Mutating a minibinder against a DUF3240 domain-containing protein

The binder covered a largely helical surface of its target, a DUF3240 domain-containing protein from the Telluria group. A row of aspartates ran along this surface, beside a patch of alanine, leucine, isoleucine and proline side chains. All structures and effects on binding described here were inferred by computation, and none was observed in an experiment.

Target sequence: MKPEPRFDTLLTLTLPAALEDDVLDFLLDHPQWAGGYTVTDAHGMGRGMRLSSTMEQVQGRRRSKQVAIAGQEESLRQLLAALAAQIPSSEVSYWLQPLTEFGRLA

Starting binder, 84 residues: GTVEFEAAGYRLRVTDDRTAEARDPAGNPVEHEWKRYDYLVSFLVLLPDGSALRLSRYPNGFQERRVKDPEEARTSARRYRALR

This is the structural model for those sequences.
Amino acid sequence: MKPEPRFDTLLTLTLPAALEDDVLDFLLDHPQWAGGYTVTDAHGMGRGMRLSSTMEQVQGRRRSKQVAIAGQEESLRQLLAALAAQIPSSEVSYWLQPLTEFGRLA
Amino acid sequence: GTVEFEAAGYRLRVTDDRTAEARDPAGNPVEHEWKRYDYLVSFLVLLPDGSALRLSRYPNGFQERRVKDPEEARTSARRYRALR
């Protein structure tokens, strides 16, 4: 009998919209570290961000995406290291948060 | 500057962020969308069956993904266009 994995950590990536497809492709190619993700639209402006699209330049705000990935801390740290090696960008930021509980309602 | 690369047999070229070309292995022009962001150059080659092939160049390598679902391919193409 195999125990169910216990996801103890939430990784949140904040990234420019221009990198969305490439980061998501990376996640899909590494299911050993990330079995799933949730993407949310975001807008903001911070130090080091660039306005790269015509829409962003008109609005004066950076279009960003947040990608949330639940997993085991060690796996998520391996994911971060590999992502940084393949897509090194100072405009991708992340944080790790402990999860009190992960589960499926059914 | 001009960036040229080959991936999956396609020849891909973008000049000064204004003009982009994509050619299949036989040298014929193909329908595509493209984006450039910092060192990333990425092409979405639109295939006749409605799918797409995403071909991306990074300083440290390449990434290739087939977008099999035509609705997903169209959505991705719209994202590429919105970024330019």

At the start, the binder's strands presented Lys35, Arg54 and Arg65 to the acidic row of target Asp21, Asp22, Asp25 and Asp29, while its helix reached target Ala18 and Asp21. Binder Tyr37, Tyr39 and Tyr58 covered the less polar patch. Each design was made by mutating the incumbent, the best binder up to that point, and was compared with it.

Design 1. S76R replaced a serine on the binder's helix that hydrogen-bonded to target Asp21. Binding after S76R was predicted to be stronger. The arginine lay against target Asp21 and formed salt bridges with it and Asp25, while binder Arg54 moved a bridge from target Asp21 to Asp22. A long, positive side chain probably suited this cluster of carboxylates better than a short hydroxyl. This design became the incumbent.

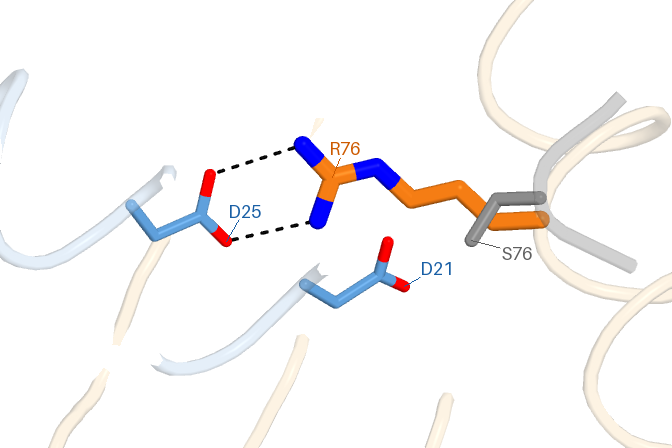
S76R beside target Asp21 and Asp25, with the old side chain in gray, the new one in orange and target residues in blue. In every panel, a dashed line is a polar contact in that particular model; a bond that most other predictions lack is treated as absent in the text.

Design 2. Y58F altered a strand tyrosine that hydrogen-bonded to target Asp22 and touched Gln86 and Ile87, and R76V replaced the arginine bridging target Asp21 and Asp25. The variant's affinity was estimated to be far lower than the incumbent's. The phenylalanine still met target Asp22 and Ile87, without the hydrogen bond, and the valine only grazed Asp21. Lost polar contacts were the likely cost, though the two mutations' shares could not be separated.

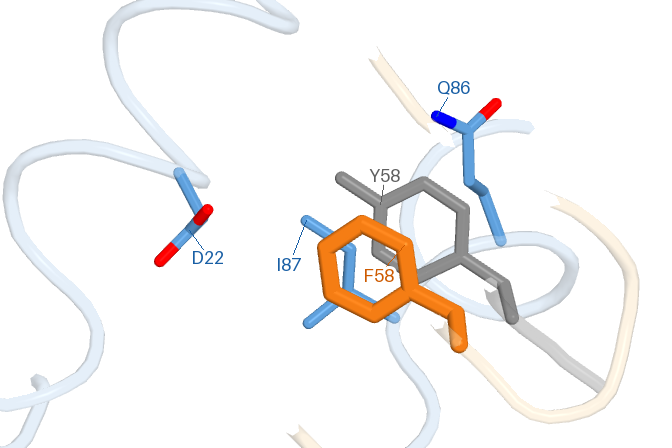
Y58F with target Asp22, Gln86 and Ile87.

Design 3. Y58H changed only the tyrosine lying against target Asp22, Gln86 and Ile87. The predicted consequence was roughly preserved binding, and the incumbent stayed. The histidine hydrogen-bonded to target Asp22 and Gln86 and still rested on Gln86 and Ile87. A smaller ring apparently sufficed when it could also donate a hydrogen bond.

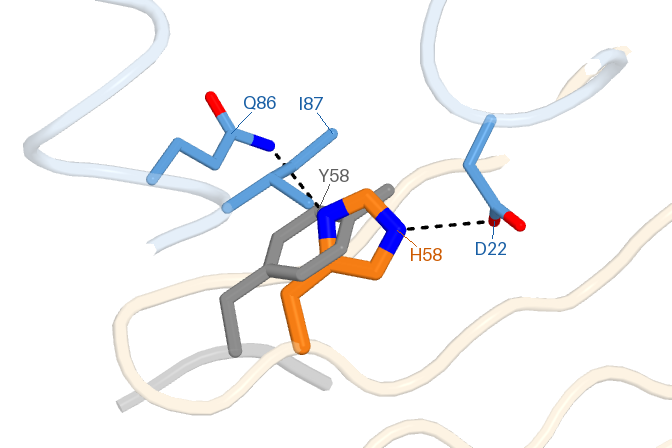
Y58H among target Asp22, Gln86 and Ile87.

Design 4. Q63I replaced a strand glutamine hydrogen-bonded to target Asp29, and R76L replaced the helix arginine paired with target Asp21 and Asp25. Modelled binding after these mutations was weaker. The isoleucine hardly reached target Asp29 or Gln86, and the leucine leaned on Asp21 with no charge to offer. The missing salt bridges were a plausible cause, but neither mutation was tested alone.

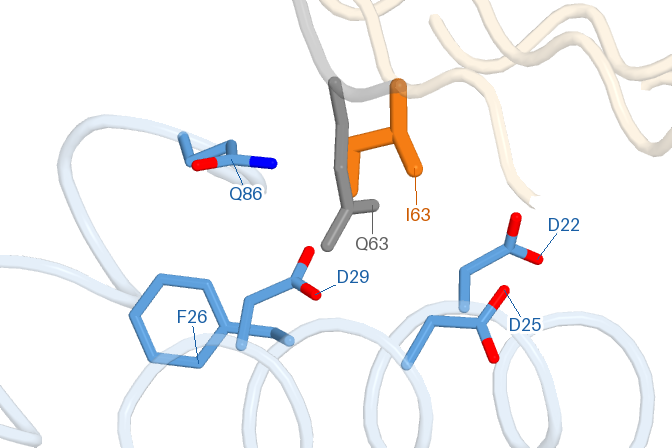
Q63I near target Asp22, Asp25, Phe26, Asp29 and Gln86.

Design 5. P59S changed a binder loop proline that rested against target Pro88. The variant's affinity was estimated to be lower than the incumbent's. The serine made only glancing contact with that proline. The original ring may have supplied both a nonpolar surface and a backbone restraint that held the loop in place.

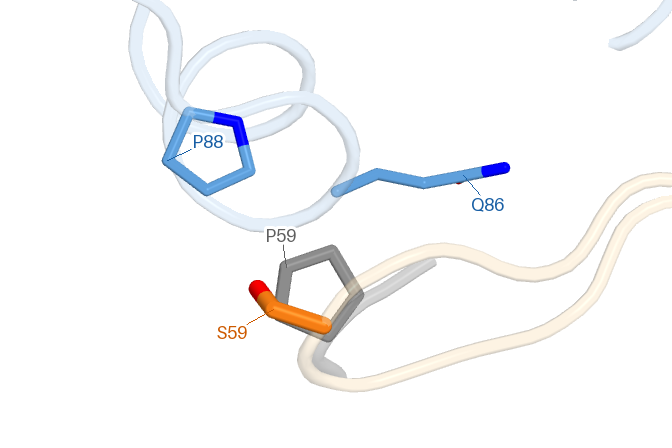
P59S next to target Gln86 and Pro88.

Design 6. Y37N and Y39R replaced tyrosines, the first on target Pro16, Ala18, Leu19 and Glu91, the second on Pro88. R65W and R76L replaced arginines that between them bridged target Asp21, Asp25 and Asp29. The computed consequence was greatly weakened binding. No reliable bound arrangement emerged, so new contacts could not be assigned. Removing aromatic packing and charge pairing together probably left too little to locate the binder.

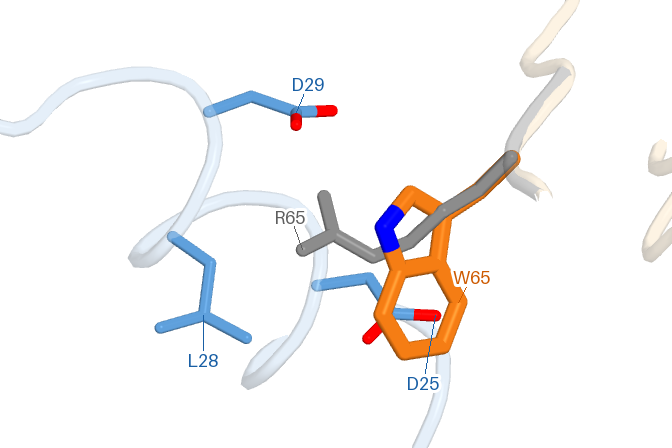
R65W with target Asp25, Leu28 and Asp29, the variant superimposed on the earlier design's pose.

Design 7. V3I changed a strand residue with no lasting target contact. It came with Y37N, at the ring covering target Pro16, Ala18 and Leu19, and with Q63V and R65W, at side chains that both reached target Asp29. Binding after these mutations was predicted to be much weaker. The binder could not be placed with confidence. Y37N and R65W, shared with design 6, were suspects, although neither was isolated.

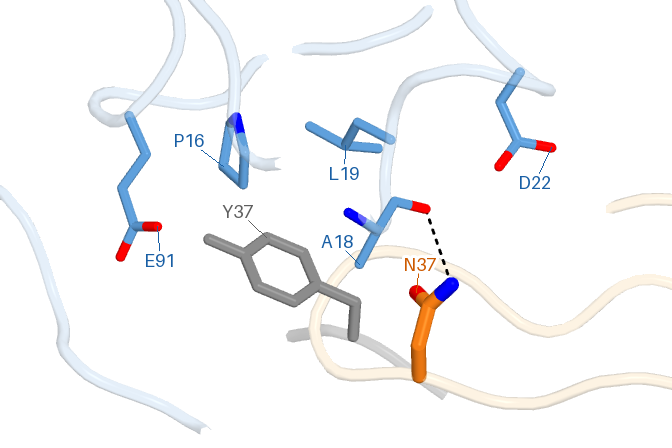
Y37N with target Pro16, Ala18, Leu19, Asp22 and Glu91.

Design 8. K35R replaced a strand lysine that bridged target Asp22 and bonded to the Ala18 backbone, and S56K replaced a strand serine hydrogen-bonded to the same aspartate. Affinity was estimated to be far below the incumbent's. The binder's position became uncertain, leaving no contacts to interpret. Two larger side chains may have crowded target Asp22, despite their complementary charge.

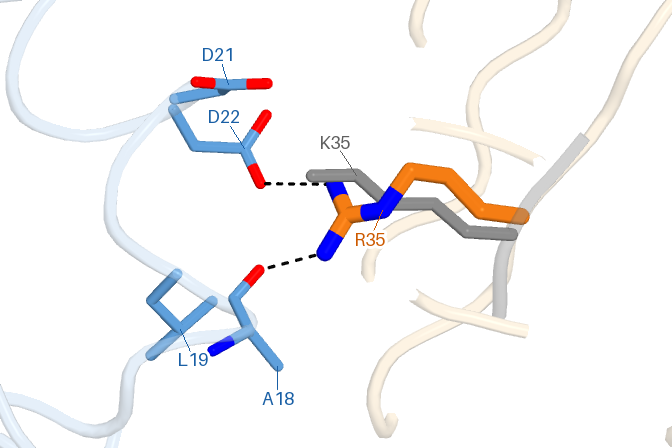
K35R near target Ala18, Leu19, Asp21 and Asp22.

Design 9. Y37F removed the hydroxyl from the strand tyrosine that hydrogen-bonded to target Glu91 and covered Pro16, Ala18 and Leu19. The expected consequence was essentially preserved binding, and the mutation was not carried forward. The phenylalanine kept the nonpolar contacts and simply lay against target Glu91. This suggested that the ring mattered more here than the hydroxyl.

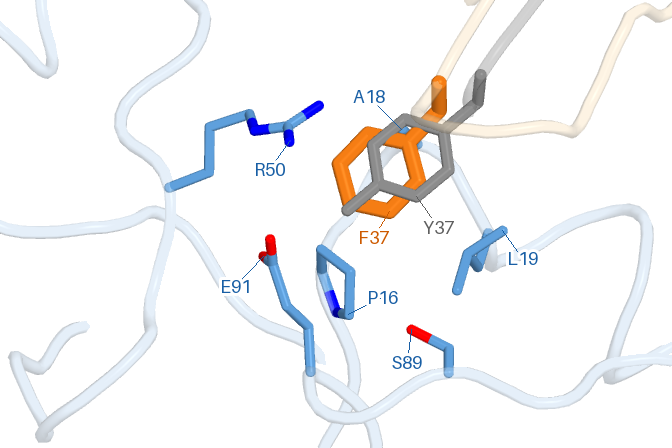
Y37F with target Pro16, Ala18, Leu19, Arg50, Ser89 and Glu91.

Design 10. R76A cut back the helix arginine that bridged target Asp21 and Asp25. Binding after R76A was computed to be weaker. The alanine made no persistent contact, and binder Arg54 shifted a bridge from target Asp22 back to Asp21. As a single mutation, this supported the inference from design 1 that the position benefited from reach and positive charge.

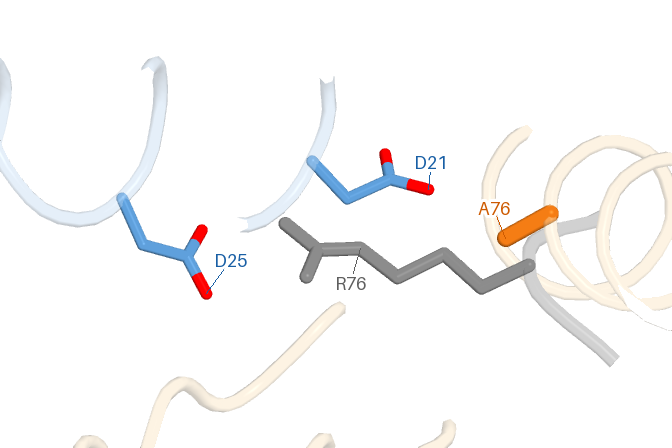
R76A opposite target Asp21 and Asp25.

Design 11. N60D changed a loop asparagine hydrogen-bonded to the backbone of target Ala85. Alongside it, Y37N replaced the ring on the target's nonpolar patch, and R65W and R76L replaced arginines on its acidic row. The variant's estimated affinity was much lower than the incumbent's. No dependable complex was obtained. Losing two positive charges and adding a negative one probably suited the acidic surface poorly, but no single mutation could be blamed.

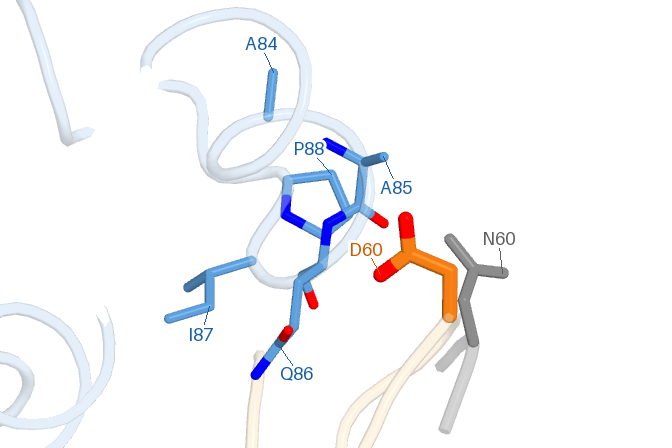
N60D beside target Ala84 through Pro88, with the variant overlaid on the earlier design's pose.

Design 12. R54Y replaced a strand arginine that bridged target Asp22 and Asp25, and Q63I replaced the glutamine bonded to target Asp29. The predicted consequence was weakened binding. The tyrosine offered only a hydrogen bond to target Asp22, and the isoleucine settled against Gln86. Binder Asn60 also lost its bond to target Ala85, and binder Arg65 left target Leu28. The lost charge at binder position 54 seemed a likely contributor.

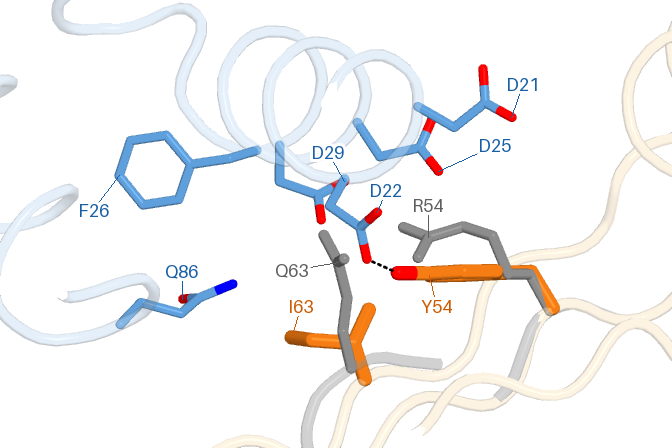
R54Y and Q63I with target Asp21, Asp22, Asp25, Phe26, Asp29 and Gln86.

Design 13. L40R changed a strand leucine that brushed target Ala18, Leu19 and Asp22, and Y80H changed a helix tyrosine that just reached target Asp21. Binding after the pair was predicted to be far weaker. No trustworthy pose was found, and the faint original contacts did not explain so large an effect. One possibility was that arginine fitted badly beside the nonpolar patch.

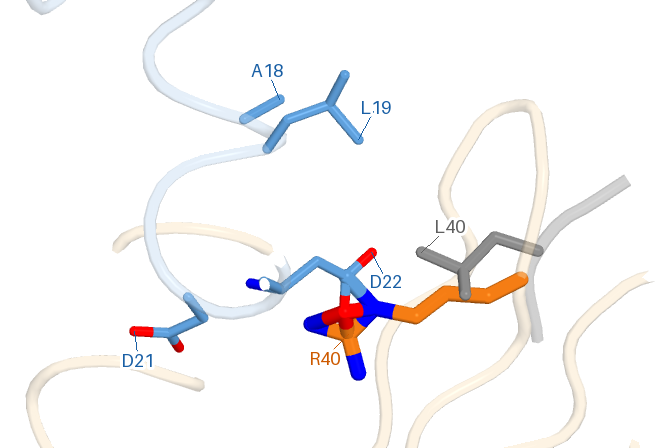
L40R near target Ala18, Leu19, Asp21 and Asp22.

Design 14. Y37F and Y39Q changed the tyrosines bonded to target Glu91 and the Pro88 backbone, while S42H and Q63H changed strand residues bonded to target Asp22 and Asp29, respectively. Affinity was estimated to be lower than the incumbent's. The phenylalanine stayed on the nonpolar patch, but the new glutamine found no steady partner. Binder His42 bonded to target Asp22, and binder His63 to target Gln86. Binder Ser56 and Tyr58 both lost their bonds to target Asp22, so crowding there, or the loss of the tyrosine on target Pro88, may have been responsible.

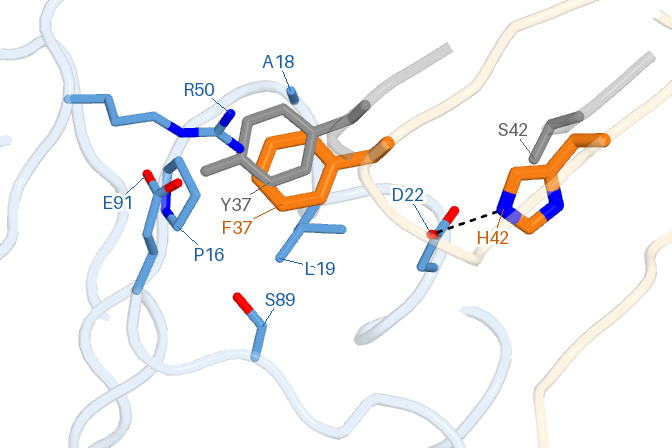
Y37F and S42H with target residues including Pro16, Ala18, Leu19, Asp22 and Glu91.

Design 15. Y37H replaced the tyrosine on target Pro16, Ala18, Leu19 and Glu91, and Q63K replaced the glutamine bonded to target Asp29. The modelled consequence was strengthened binding. The histidine kept the tyrosine's packing and its hydrogen bond to target Glu91, and the lysine lay against Gln86. Binder Arg54 gained a bridge to target Asp21, although binder Ser56 and Asn60 lost hydrogen bonds. Extra positive charge near an acidic surface may have helped, but the contacts did not single out either mutation. Both joined S76R in the new incumbent.

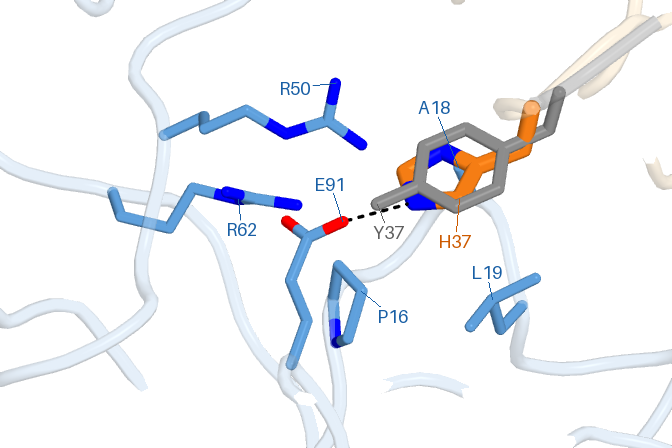
Y37H with target Pro16, Ala18, Leu19, Arg50, Arg62 and Glu91.

Design 16. K35W replaced the lysine that now bridged target Asp21 and Asp22 and bonded to the Ala18 backbone. Binding after K35W was predicted to be much weaker. The tryptophan retained the backbone bond but neither salt bridge, the binder shifted, and its Arg54 lost the bridge to target Asp21. Together with design 8, this suggested a site suited to a slender, positive side chain.

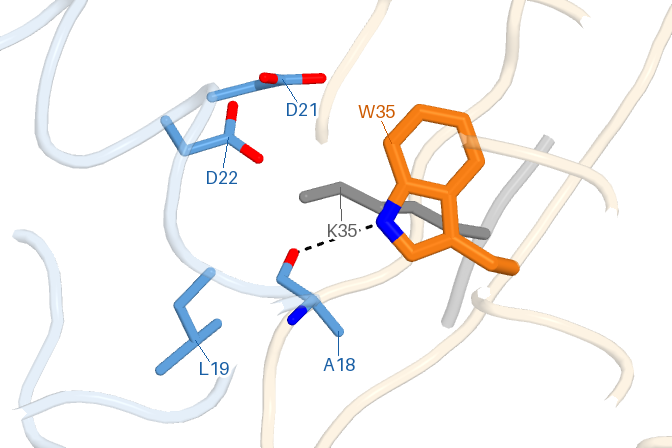
K35W beside target Ala18, Leu19, Asp21 and Asp22.

Design 17. R54P and R76Q replaced arginines that both bridged target Asp21 and Asp25, the first also reaching Asp22. The variant's affinity was estimated to be far lower than the incumbent's. Its placement on the target was unresolved. Both mutations removed charge facing the acidic row, and proline, which lacks a backbone amide hydrogen, may also have disrupted the binder's strand.

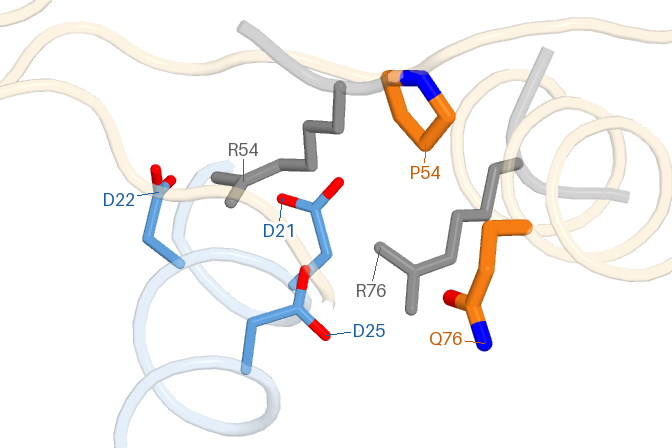
R54P and R76Q with target Asp21, Asp22 and Asp25, the variant placed on the earlier design's pose.

Design 18. A7V and H32Y changed strand residues with no regular target contact. L40I changed the leucine that now grazed target Leu19, Gln86 and Ile87, and R54K changed the arginine bridging target Asp21, Asp22 and Asp25. The predicted consequence was strengthened binding. The isoleucine packed against target Ile87, and the lysine kept the salt bridges while adding a bond to the target's Asp21 backbone. Binder Arg65 gained a bond to the backbone of target Asp25, while binder Val7 and Tyr32 stayed out of contact. A closer fit or the strand preference of valine and isoleucine could have contributed, but no mutation was isolated. All four were kept.

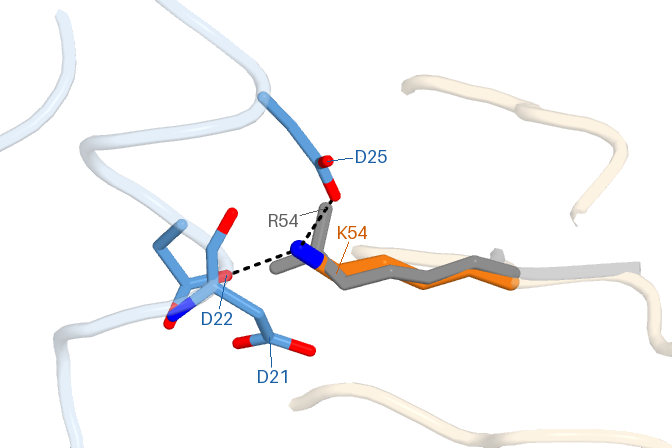
R54K facing target Asp21, Asp22 and Asp25.

Design 18 was the best overall, carrying A7V, H32Y, Y37H, L40I, R54K, Q63K and S76R. It was predicted to bind far better than the starting binder, and its interface was modelled with confidence.

Final binder: GTVEFEVAGYRLRVTDDRTAEARDPAGNPVEYEWKRHDYIVSFLVLLPDGSALKLSRYPNGFKERRVKDPEEARTRARRYRALR

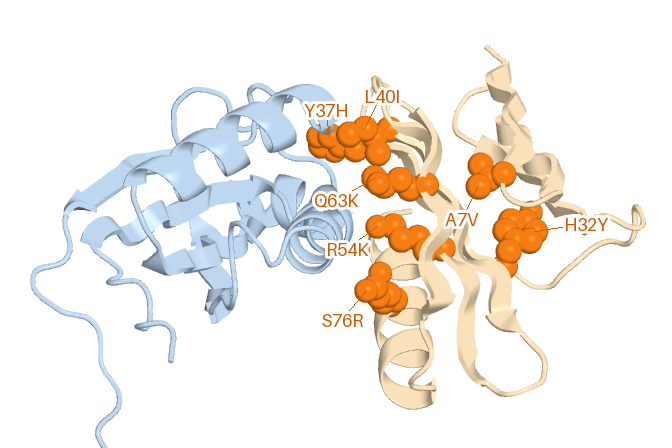
The whole final complex, with the target in pale blue, the binder in pale orange and side chains that differ from the start as orange spheres.

The predictions favored a binder that met target Asp21, Asp22, Asp25 and Asp29 with long, positive side chains, supplied by binder Lys35, Lys54, Arg65 and Arg76. Single mutations supported this at binder positions 35 and 76, whereas the evidence at 54 and 65, and for lysine at 63, came from combinations. Either lysine or arginine made the salt bridges at 54.

Beside the acidic row, the predictions favored rings and compact nonpolar groups. Binder position 37 accepted tyrosine, phenylalanine or histidine over target Pro16, Ala18 and Leu19, and position 58 accepted tyrosine or histidine bonded to target Asp22. Binder Pro59 suited target Pro88, and in the best design binder Ile40 rested on target Ile87.

The predictions disfavored neutral replacements for the binder's charged anchors, and serine in place of its Pro59. They also went against combinations that removed the ring at binder position 37 or 39, put arginine at 40 or proline at 54, or enlarged the serines at 42 or 56 near target Asp22. Positive charge appeared to help only where the side chain had room to fit.